# Mutating a nanobody against a YgiT-type zinc finger protein

The nanobody covers a largely strand-built surface of a YgiT-type zinc finger domain-containing protein, spanning the N-terminus, a second strand and the start of a helix. Hydrophobic side chains sit here among acidic ones.

Target sequence: MLCMECGSTAEKGFTTDVTDLGNCLVIVRNVPCYKCTECNEIIYTADVVEHLEKIVESAKKMMQEISIIDYSKVAA

Starting nanobody: QLQLVESGGGLVQAGGSMRLSCAASGTYRIAMMGWHRQAPGKQRELVAKIQYNGTDYDDSVKGRFTISRDNTKNTVYLQMNSLKVEDTAVYYCAALMEDDDDEMYWGQGTQVTVSS

Folding the sequences together gives this model.
Amino acid sequence: MLCMECGSTAEKGFTTDVTDLGNCLVIVRNVPCYKCTECNEIIYTADVVEHLEKIVESAKKMMQEISIIDYSKVAA
Amino acid sequence: QLQLVESGGGLVQAGGSMRLSCAASGTYRIAMMGWHRQAPGKQRELVAKIQYNGTDYDDSVKGRFTISRDNTKNTVYLQMNSLKVEDTAVYYCAALMEDDDDEMYWGQGTQVTVSS
């Protein structure tokens, strides 16, 4: 995968995705991604985005100020 | 092979608006799409990019340009408002496919000319 920002290689890896909904902070660990080796830009695949959106929406409904979730432990 | 077809360029007066389109061929899953531009004598620069989780813009175009995507057609748009003479360039569509493809795909470019 190439980085659109700088043209360097983006490599497979994992990242922590943080979504601040204002009244809820959702932290999703171990999210599969491509990460640029030079500028650290993160690229997700479409399947990962869909799964992340479901995780974040479910966490929002729990009405907690902070949620910390492991991507690999949530059913797809 | 992925092919990108740009349209919508041309001549416009400063302060005007223009919409660029870029259609991707086939049923490929695309991780990211974006627009770059190259003015005469300058390096090609990223203008805007979009993927499922968001959009990002160069500071020089924030508030004036909007990138959007039609998910049903693998088509990306660049709405350009409040155009300035400095926006004159060849605009290129770019795409990154999913999977381990180490290649960025480019359109042939479309000229945008902003006259004062």
């Amino acid at each position: 995968m190439l980085c659109m920002e700088c043209g360097s290689t983006a490599e497979k890896g994992f990242t922590t995705d943080v979504t601040d909904l204002g009244n809820c902070l959702v932290i999703v660990r171990n999210v599969p991604c491509y990460k640029c080796t030079e500028c650290n830009e993160i690229i997700y695949t479409a399947d990962v985005v869909e799964h992340l959106e479901k995780i974040v929406e479910s966490a929002k409904k729990m009405m907690q100020e902070i949620s910390i979730i492991d991507y690999s432990k949530v059913a797809a | 092979q992925l092919q990108l077809v740009e349209s919508g360029g041309g001549l416009v007066q400063a302060g005007g608006s223009m919409r660029l389109s870029c259609a991707a061929s086939g049923t490929y899953r695309i991780a990211m799409m974006g627009w770059h531009r190259q003015a005469p004598g300058k390096q090609r620069e990223l203008v805007a990019k979009i993927q499922y989780n968001g959009t990002d813009y160069d500071d020089s175009v924030k508030g004036r340009f909007t990138i959007s995507r039609d998910n049903t057609k693998n088509t990306v748009y660049l709405q350009m408002n409040s155009l300035k003479v400095e926006d004159t360039a060849v605009y290129y569509c770019a795409a990154l496919m999913e999977d381990d493809d180490d290649e960025m795909y480019w359109g042939q470019g479309t000229q945008v000319t902003v006259s004062s």

All structures and outcomes here are computed predictions, not experimental measurements. Numbering runs sequentially along each chain, without an antibody scheme. Mutations are always in the binder, and each mutant is built on and compared with the baseline, the best design so far.

## R29N and A31K

The R29N/A31K interaction loses much predicted strength against the baseline. In CDR1, R29 forms a salt bridge with target D47, while A31 grazes target M1, I43 and Y44. The mutant cannot be placed reliably, but asparagine lacks the bridging charge, and lysine may crowd a hydrophobic patch.

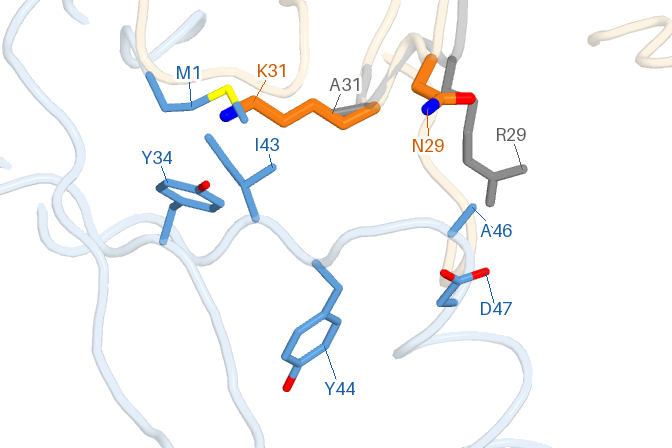
A31K and R29N overlaid on the baseline pose, with old side chains gray, new ones orange, and target residues including M1, I43 and D47 blue. The close-ups each come from a single predicted structure, whose polar contacts are dashed; only those that persist from model to model count as bonds in the text.

## K49R and A94I

K49R with A94I produces looser predicted binding. K49 in CDR2 pairs with target E5 and rests against target E41; A94 in CDR3 skims target M4. The mutant's geometry is uncertain. Arginine preserves the charge, so its shape or isoleucine's bulk may be responsible.

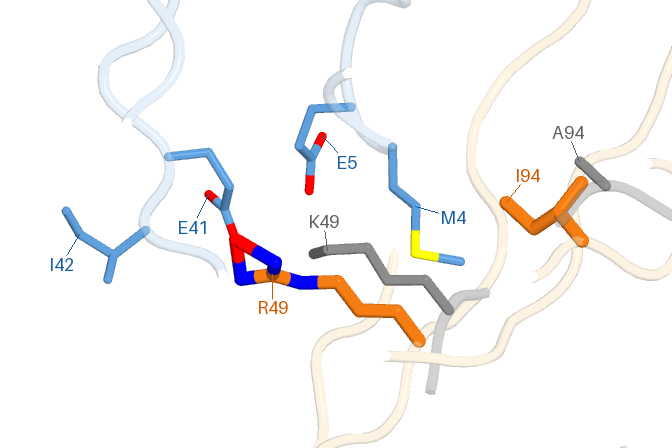
K49R and A94I with target M4, E5 and E41.

## N53G and D99R

N53G with D99R leaves predicted binding about as it is, and the baseline stays. Glycine gives up N53's contact with target Y44, while position 99 makes no lasting contact before or after. The contacts do not explain why that loss is tolerated.

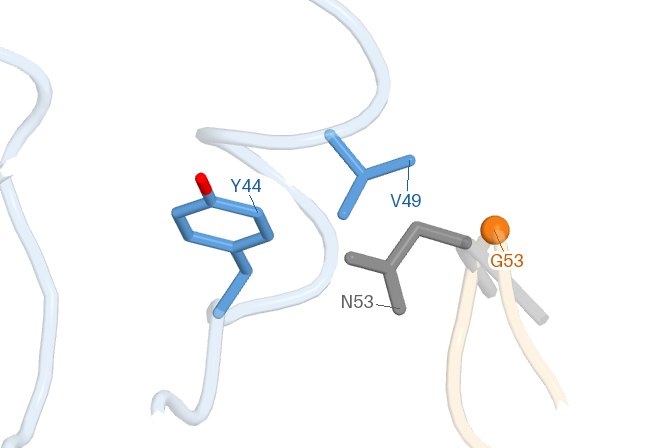
N53G with target Y44 and V49.

## G34A and E98D

With G34A and E98D, the nanobody is predicted to bind more loosely. G34 lies just within reach of target M4, and E98 lies against target T45 and A46, hydrogen-bonding to the latter's backbone. No dependable pose emerges, but aspartate may be too short for that bond.

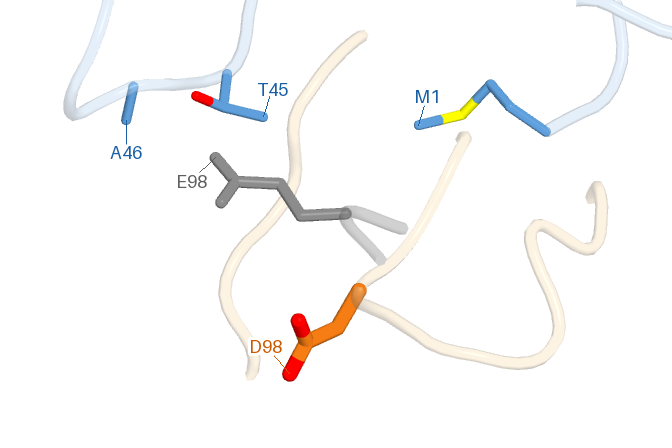
E98D overlaid on the baseline pose, with target T45 and A46.

## E98M and M104W

The E98M/M104W mutant is expected to bind less tightly than the baseline. Its contacts are unresolved. Methionine is a poor substitute for glutamate as a hydrogen-bond acceptor at target A46, and tryptophan may be too large where M104 meets target M4.

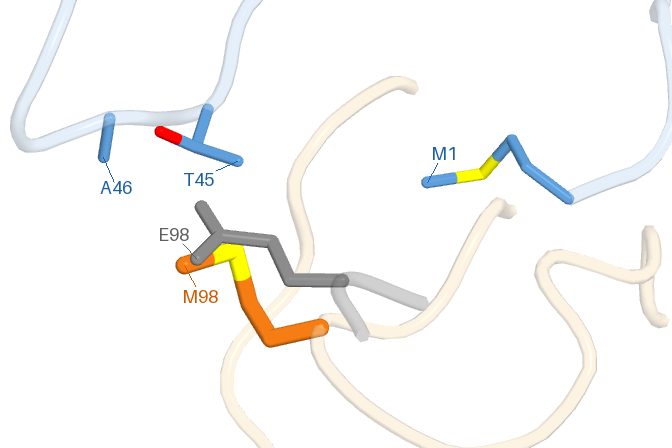
E98M overlaid on the baseline pose, with target T45 and A46.

## G34F and Q51L

The G34F/Q51L interaction loses predicted strength. Q51 hydrogen-bonds to the backbone of target I42 and Y44, which a leucine side chain cannot do, and phenylalanine may crowd target M4. Without a trustworthy pose, both explanations remain tentative.

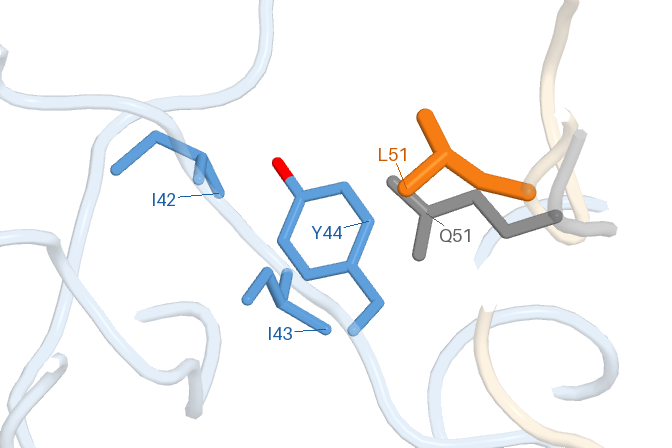
Q51L overlaid on the baseline pose, with target I42, I43 and Y44.

## D56S and L96I

D56S with L96I produces tighter predicted binding, and this mutant becomes the baseline. D56 in CDR2 holds a negative charge near target E5; serine replaces that likely repulsion with a hydrogen bond. In CDR3, I96 keeps leucine's contacts with target L2 and M4 but releases target M1.

Nearby, M32 gains contact with target M1 and I43, and K49 with target M4, while Q51 loses its bond to target Y44. Charge relief is a plausible explanation, though neither mutation is tested alone.

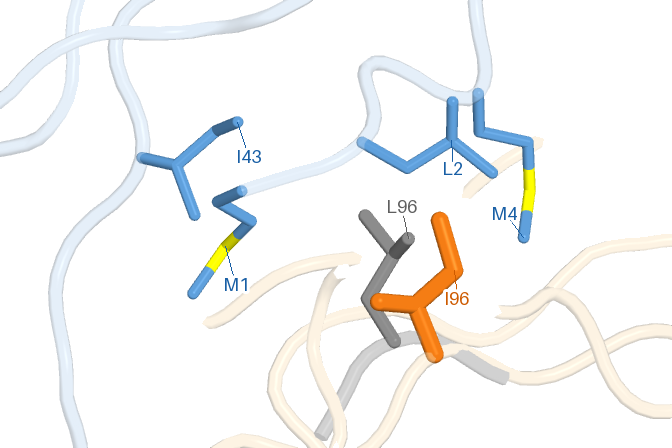
L96I with target M1, L2 and M4.

## M32L and D101E

M32L with D101E greatly weakens predicted binding. M32 in CDR1 spans target M1, M4 and I43, while D101 in CDR3 touches target M1 and bonds backbone to backbone with target L2. The mutant has no reliable placement, so the cost of these conservative changes goes unexplained.

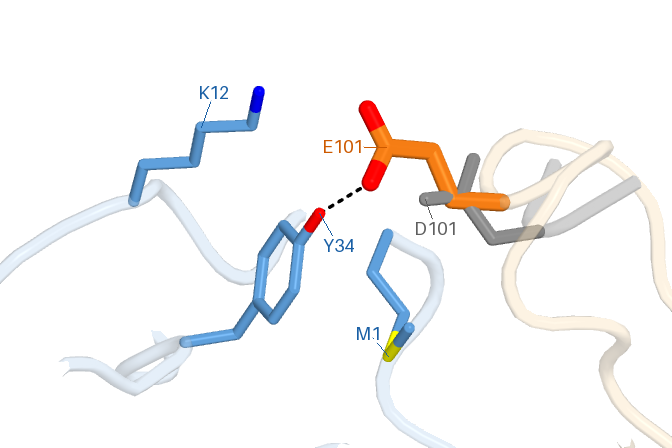
D101E with target M1, K12 and Y34.

## M32T and I96V

With M32T and I96V, the nanobody is predicted to bind more tightly, and both carry forward. Each side chain shrinks: T32 retains only target M4, and V96 only target L2. Binder D102 now meets target T9 and hydrogen-bonds to both it and the target M1 backbone. Meanwhile, Q51 loses its bond to target I42, and D101 its hold on target M1 and L2. Smaller side chains may let CDR3 settle differently, although the contacts show no obvious net gain.

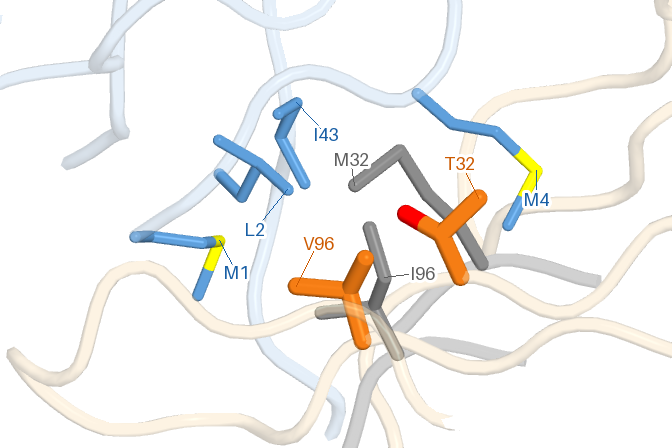
M32T and I96V with target M1, L2, M4 and I43.

## G34A and Y52R

The G34A/Y52R mutant is expected to bind far less tightly than the baseline. Y52 in CDR2 covers target T45, A46 and V49 where the helix begins. The new arrangement is uncertain, but arginine may suit this uncharged patch poorly, and alanine adds bulk near target M4.

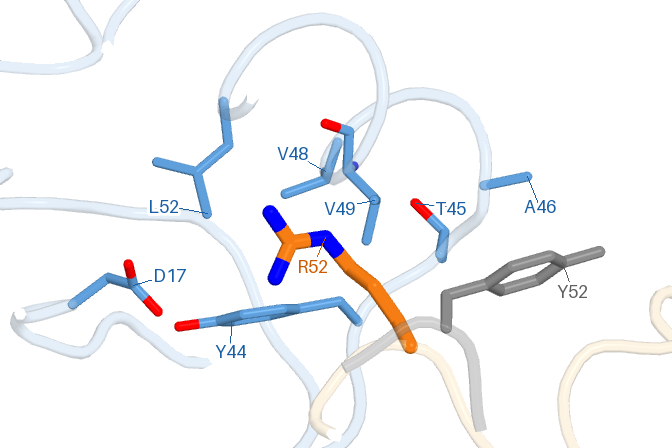
Y52R overlaid on the baseline pose, with target T45, A46 and V49.

## V96F and D100H

The V96F/D100H interaction loses a great deal of predicted strength. V96 sits against target L2, whereas D100 only brushes target M1, K12 and Y34. No convincing pose results. Phenylalanine may overfill valine's space, and losing the negative charge near target K12 could also matter.

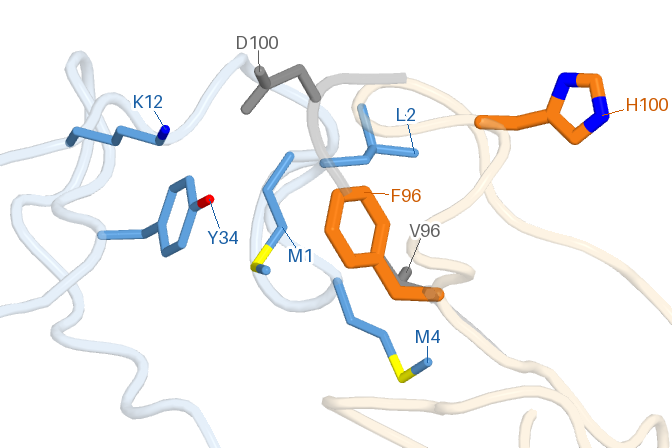
V96F and D100H overlaid on the baseline pose, with target L2, K12 and Y34.

## A31V and M104T

A31V with M104T produces much looser predicted binding. Valine extends position 31's reach from target M1 to I43 and T45, but threonine trades M104's packing against target L2 and M4 for a faint touch on L2. Binder V96 also loses target L2, while E98 and D102 lose hydrogen bonds to target A46 and T9, respectively. Extra CDR1 contact apparently cannot offset a loosened CDR3.

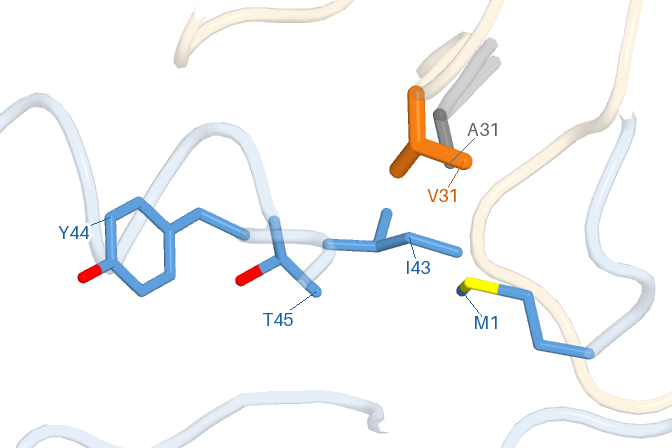
A31V with target M1, I43 and T45.

## V96I and M104L

V96I with M104L weakens predicted binding. Isoleucine regains target M4, but L104 only skims target L2 and M4, and Q51 loses a hydrogen bond to target E41. Methionine's long, flexible chain may reach this patch better than branched leucine.

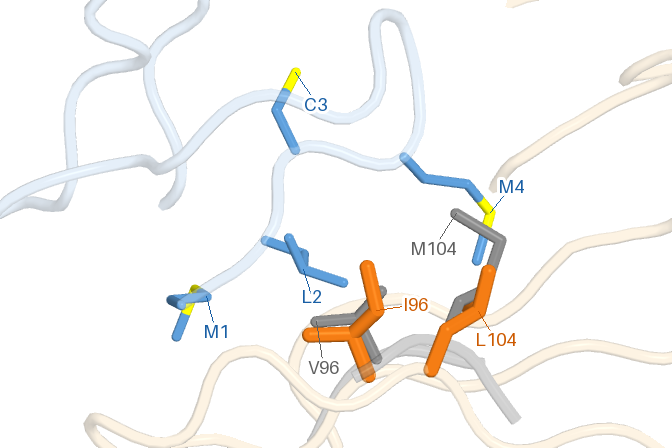
V96I and M104L with target L2 and M4.

## Q51H and D102Q

With Q51H and D102Q, the nanobody is predicted to bind much like the baseline, which is retained. Histidine preserves the hydrogen bond to target E41 and contact with target I43. Q102 still bonds to target T9, and rests against target M1 instead of bonding to its backbone. These similar polar contacts may explain the tie.

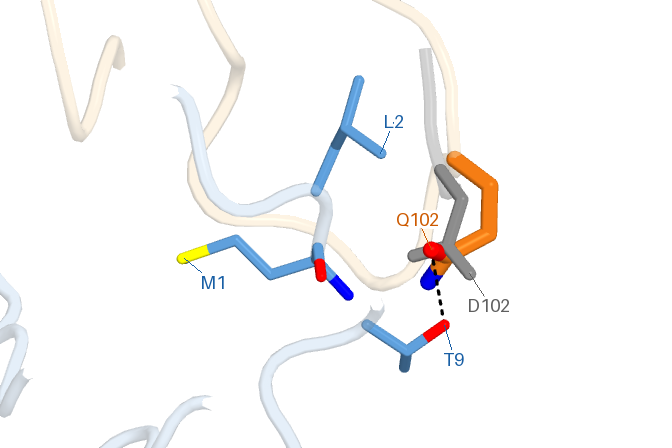
D102Q with target M1, L2 and T9.

## N53I and D101G

The N53I/D101G mutant is expected to bind more tightly than the baseline, and replaces it. Isoleucine gives up asparagine's bond to the target I42 backbone, keeps target Y44 and adds target V49, matching a hydrophobic patch. Where D101 only grazes the target, G101 bonds backbone to backbone with target L2, perhaps through greater flexibility. Together these gains appear to outweigh further lost hydrogen bonds, from Q51 to target E41 and from D102 to target M1 and T9.

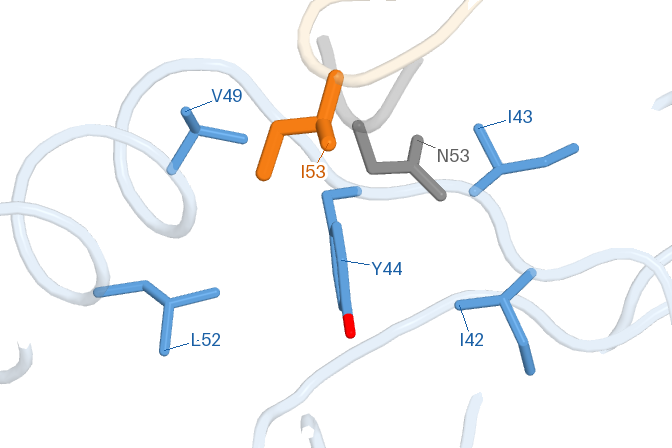
N53I with target I42, Y44 and V49.

## K49Y and A94L

The K49Y/A94L interaction loses much predicted strength. Tyrosine replaces K49's salt bridges to target E5 and E41 with hydrogen bonds. L94 now presses against target M4, but framework residues H36 and L46 lose target M4 and E5, respectively. Both lost charge and crowding may contribute.

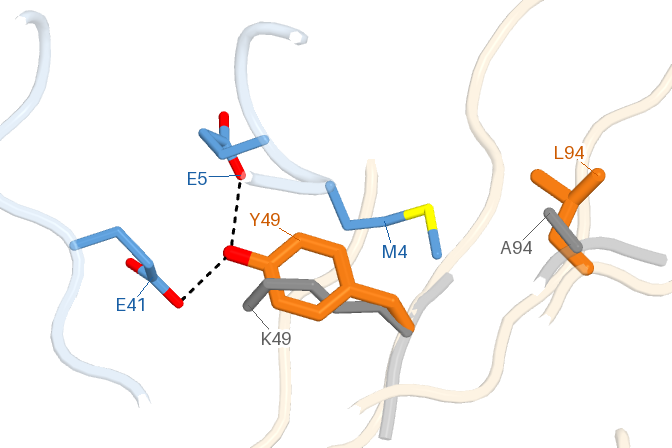
K49Y and A94L with target M4, E5 and E41.

## M32T, N53I, D56S, L96V and D101G together

The best design carries these five mutations and is predicted to bind far more tightly than the start, with a confidently modelled interface.

Final sequence: QLQLVESGGGLVQAGGSMRLSCAASGTYRIATMGWHRQAPGKQRELVAKIQYIGTSYDDSVKGRFTISRDNTKNTVYLQMNSLKVEDTAVYYCAAVMEDDGDEMYWGQGTQVTVSS

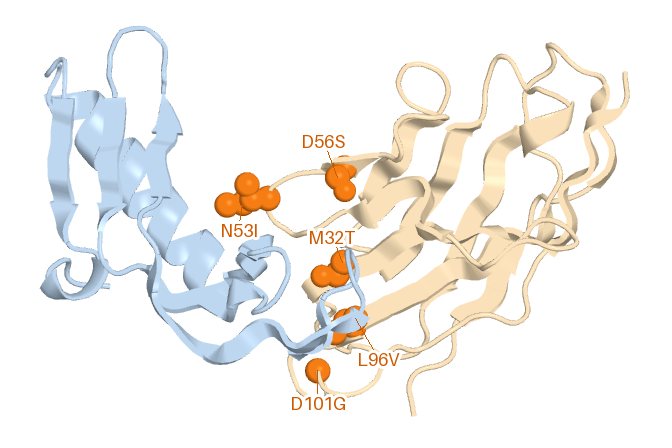
The final complex, with the target pale blue, the binder pale orange and side chains that differ from the start as orange spheres.

## What this target wants

The predictions favor positive charge facing the target's acids: K49 at target E5 and E41, and R29 at target D47, with neutral serine at binder position 56. They also favor hydrophobic cover, with Y52 and I53 around target V49, V96 against target L2, and A31 against target M1. Binder T32, H36, L46 and M104 surround target M4, while E98 and G101 hydrogen-bond to the target backbone at A46 and L2.

Disfavored mutants include those that enlarge binder positions 31, 34 or 94, put phenylalanine at 96, or replace R29, K49, Y52, E98 or M104. Because every mutation comes with a partner, each single-position preference remains an inference.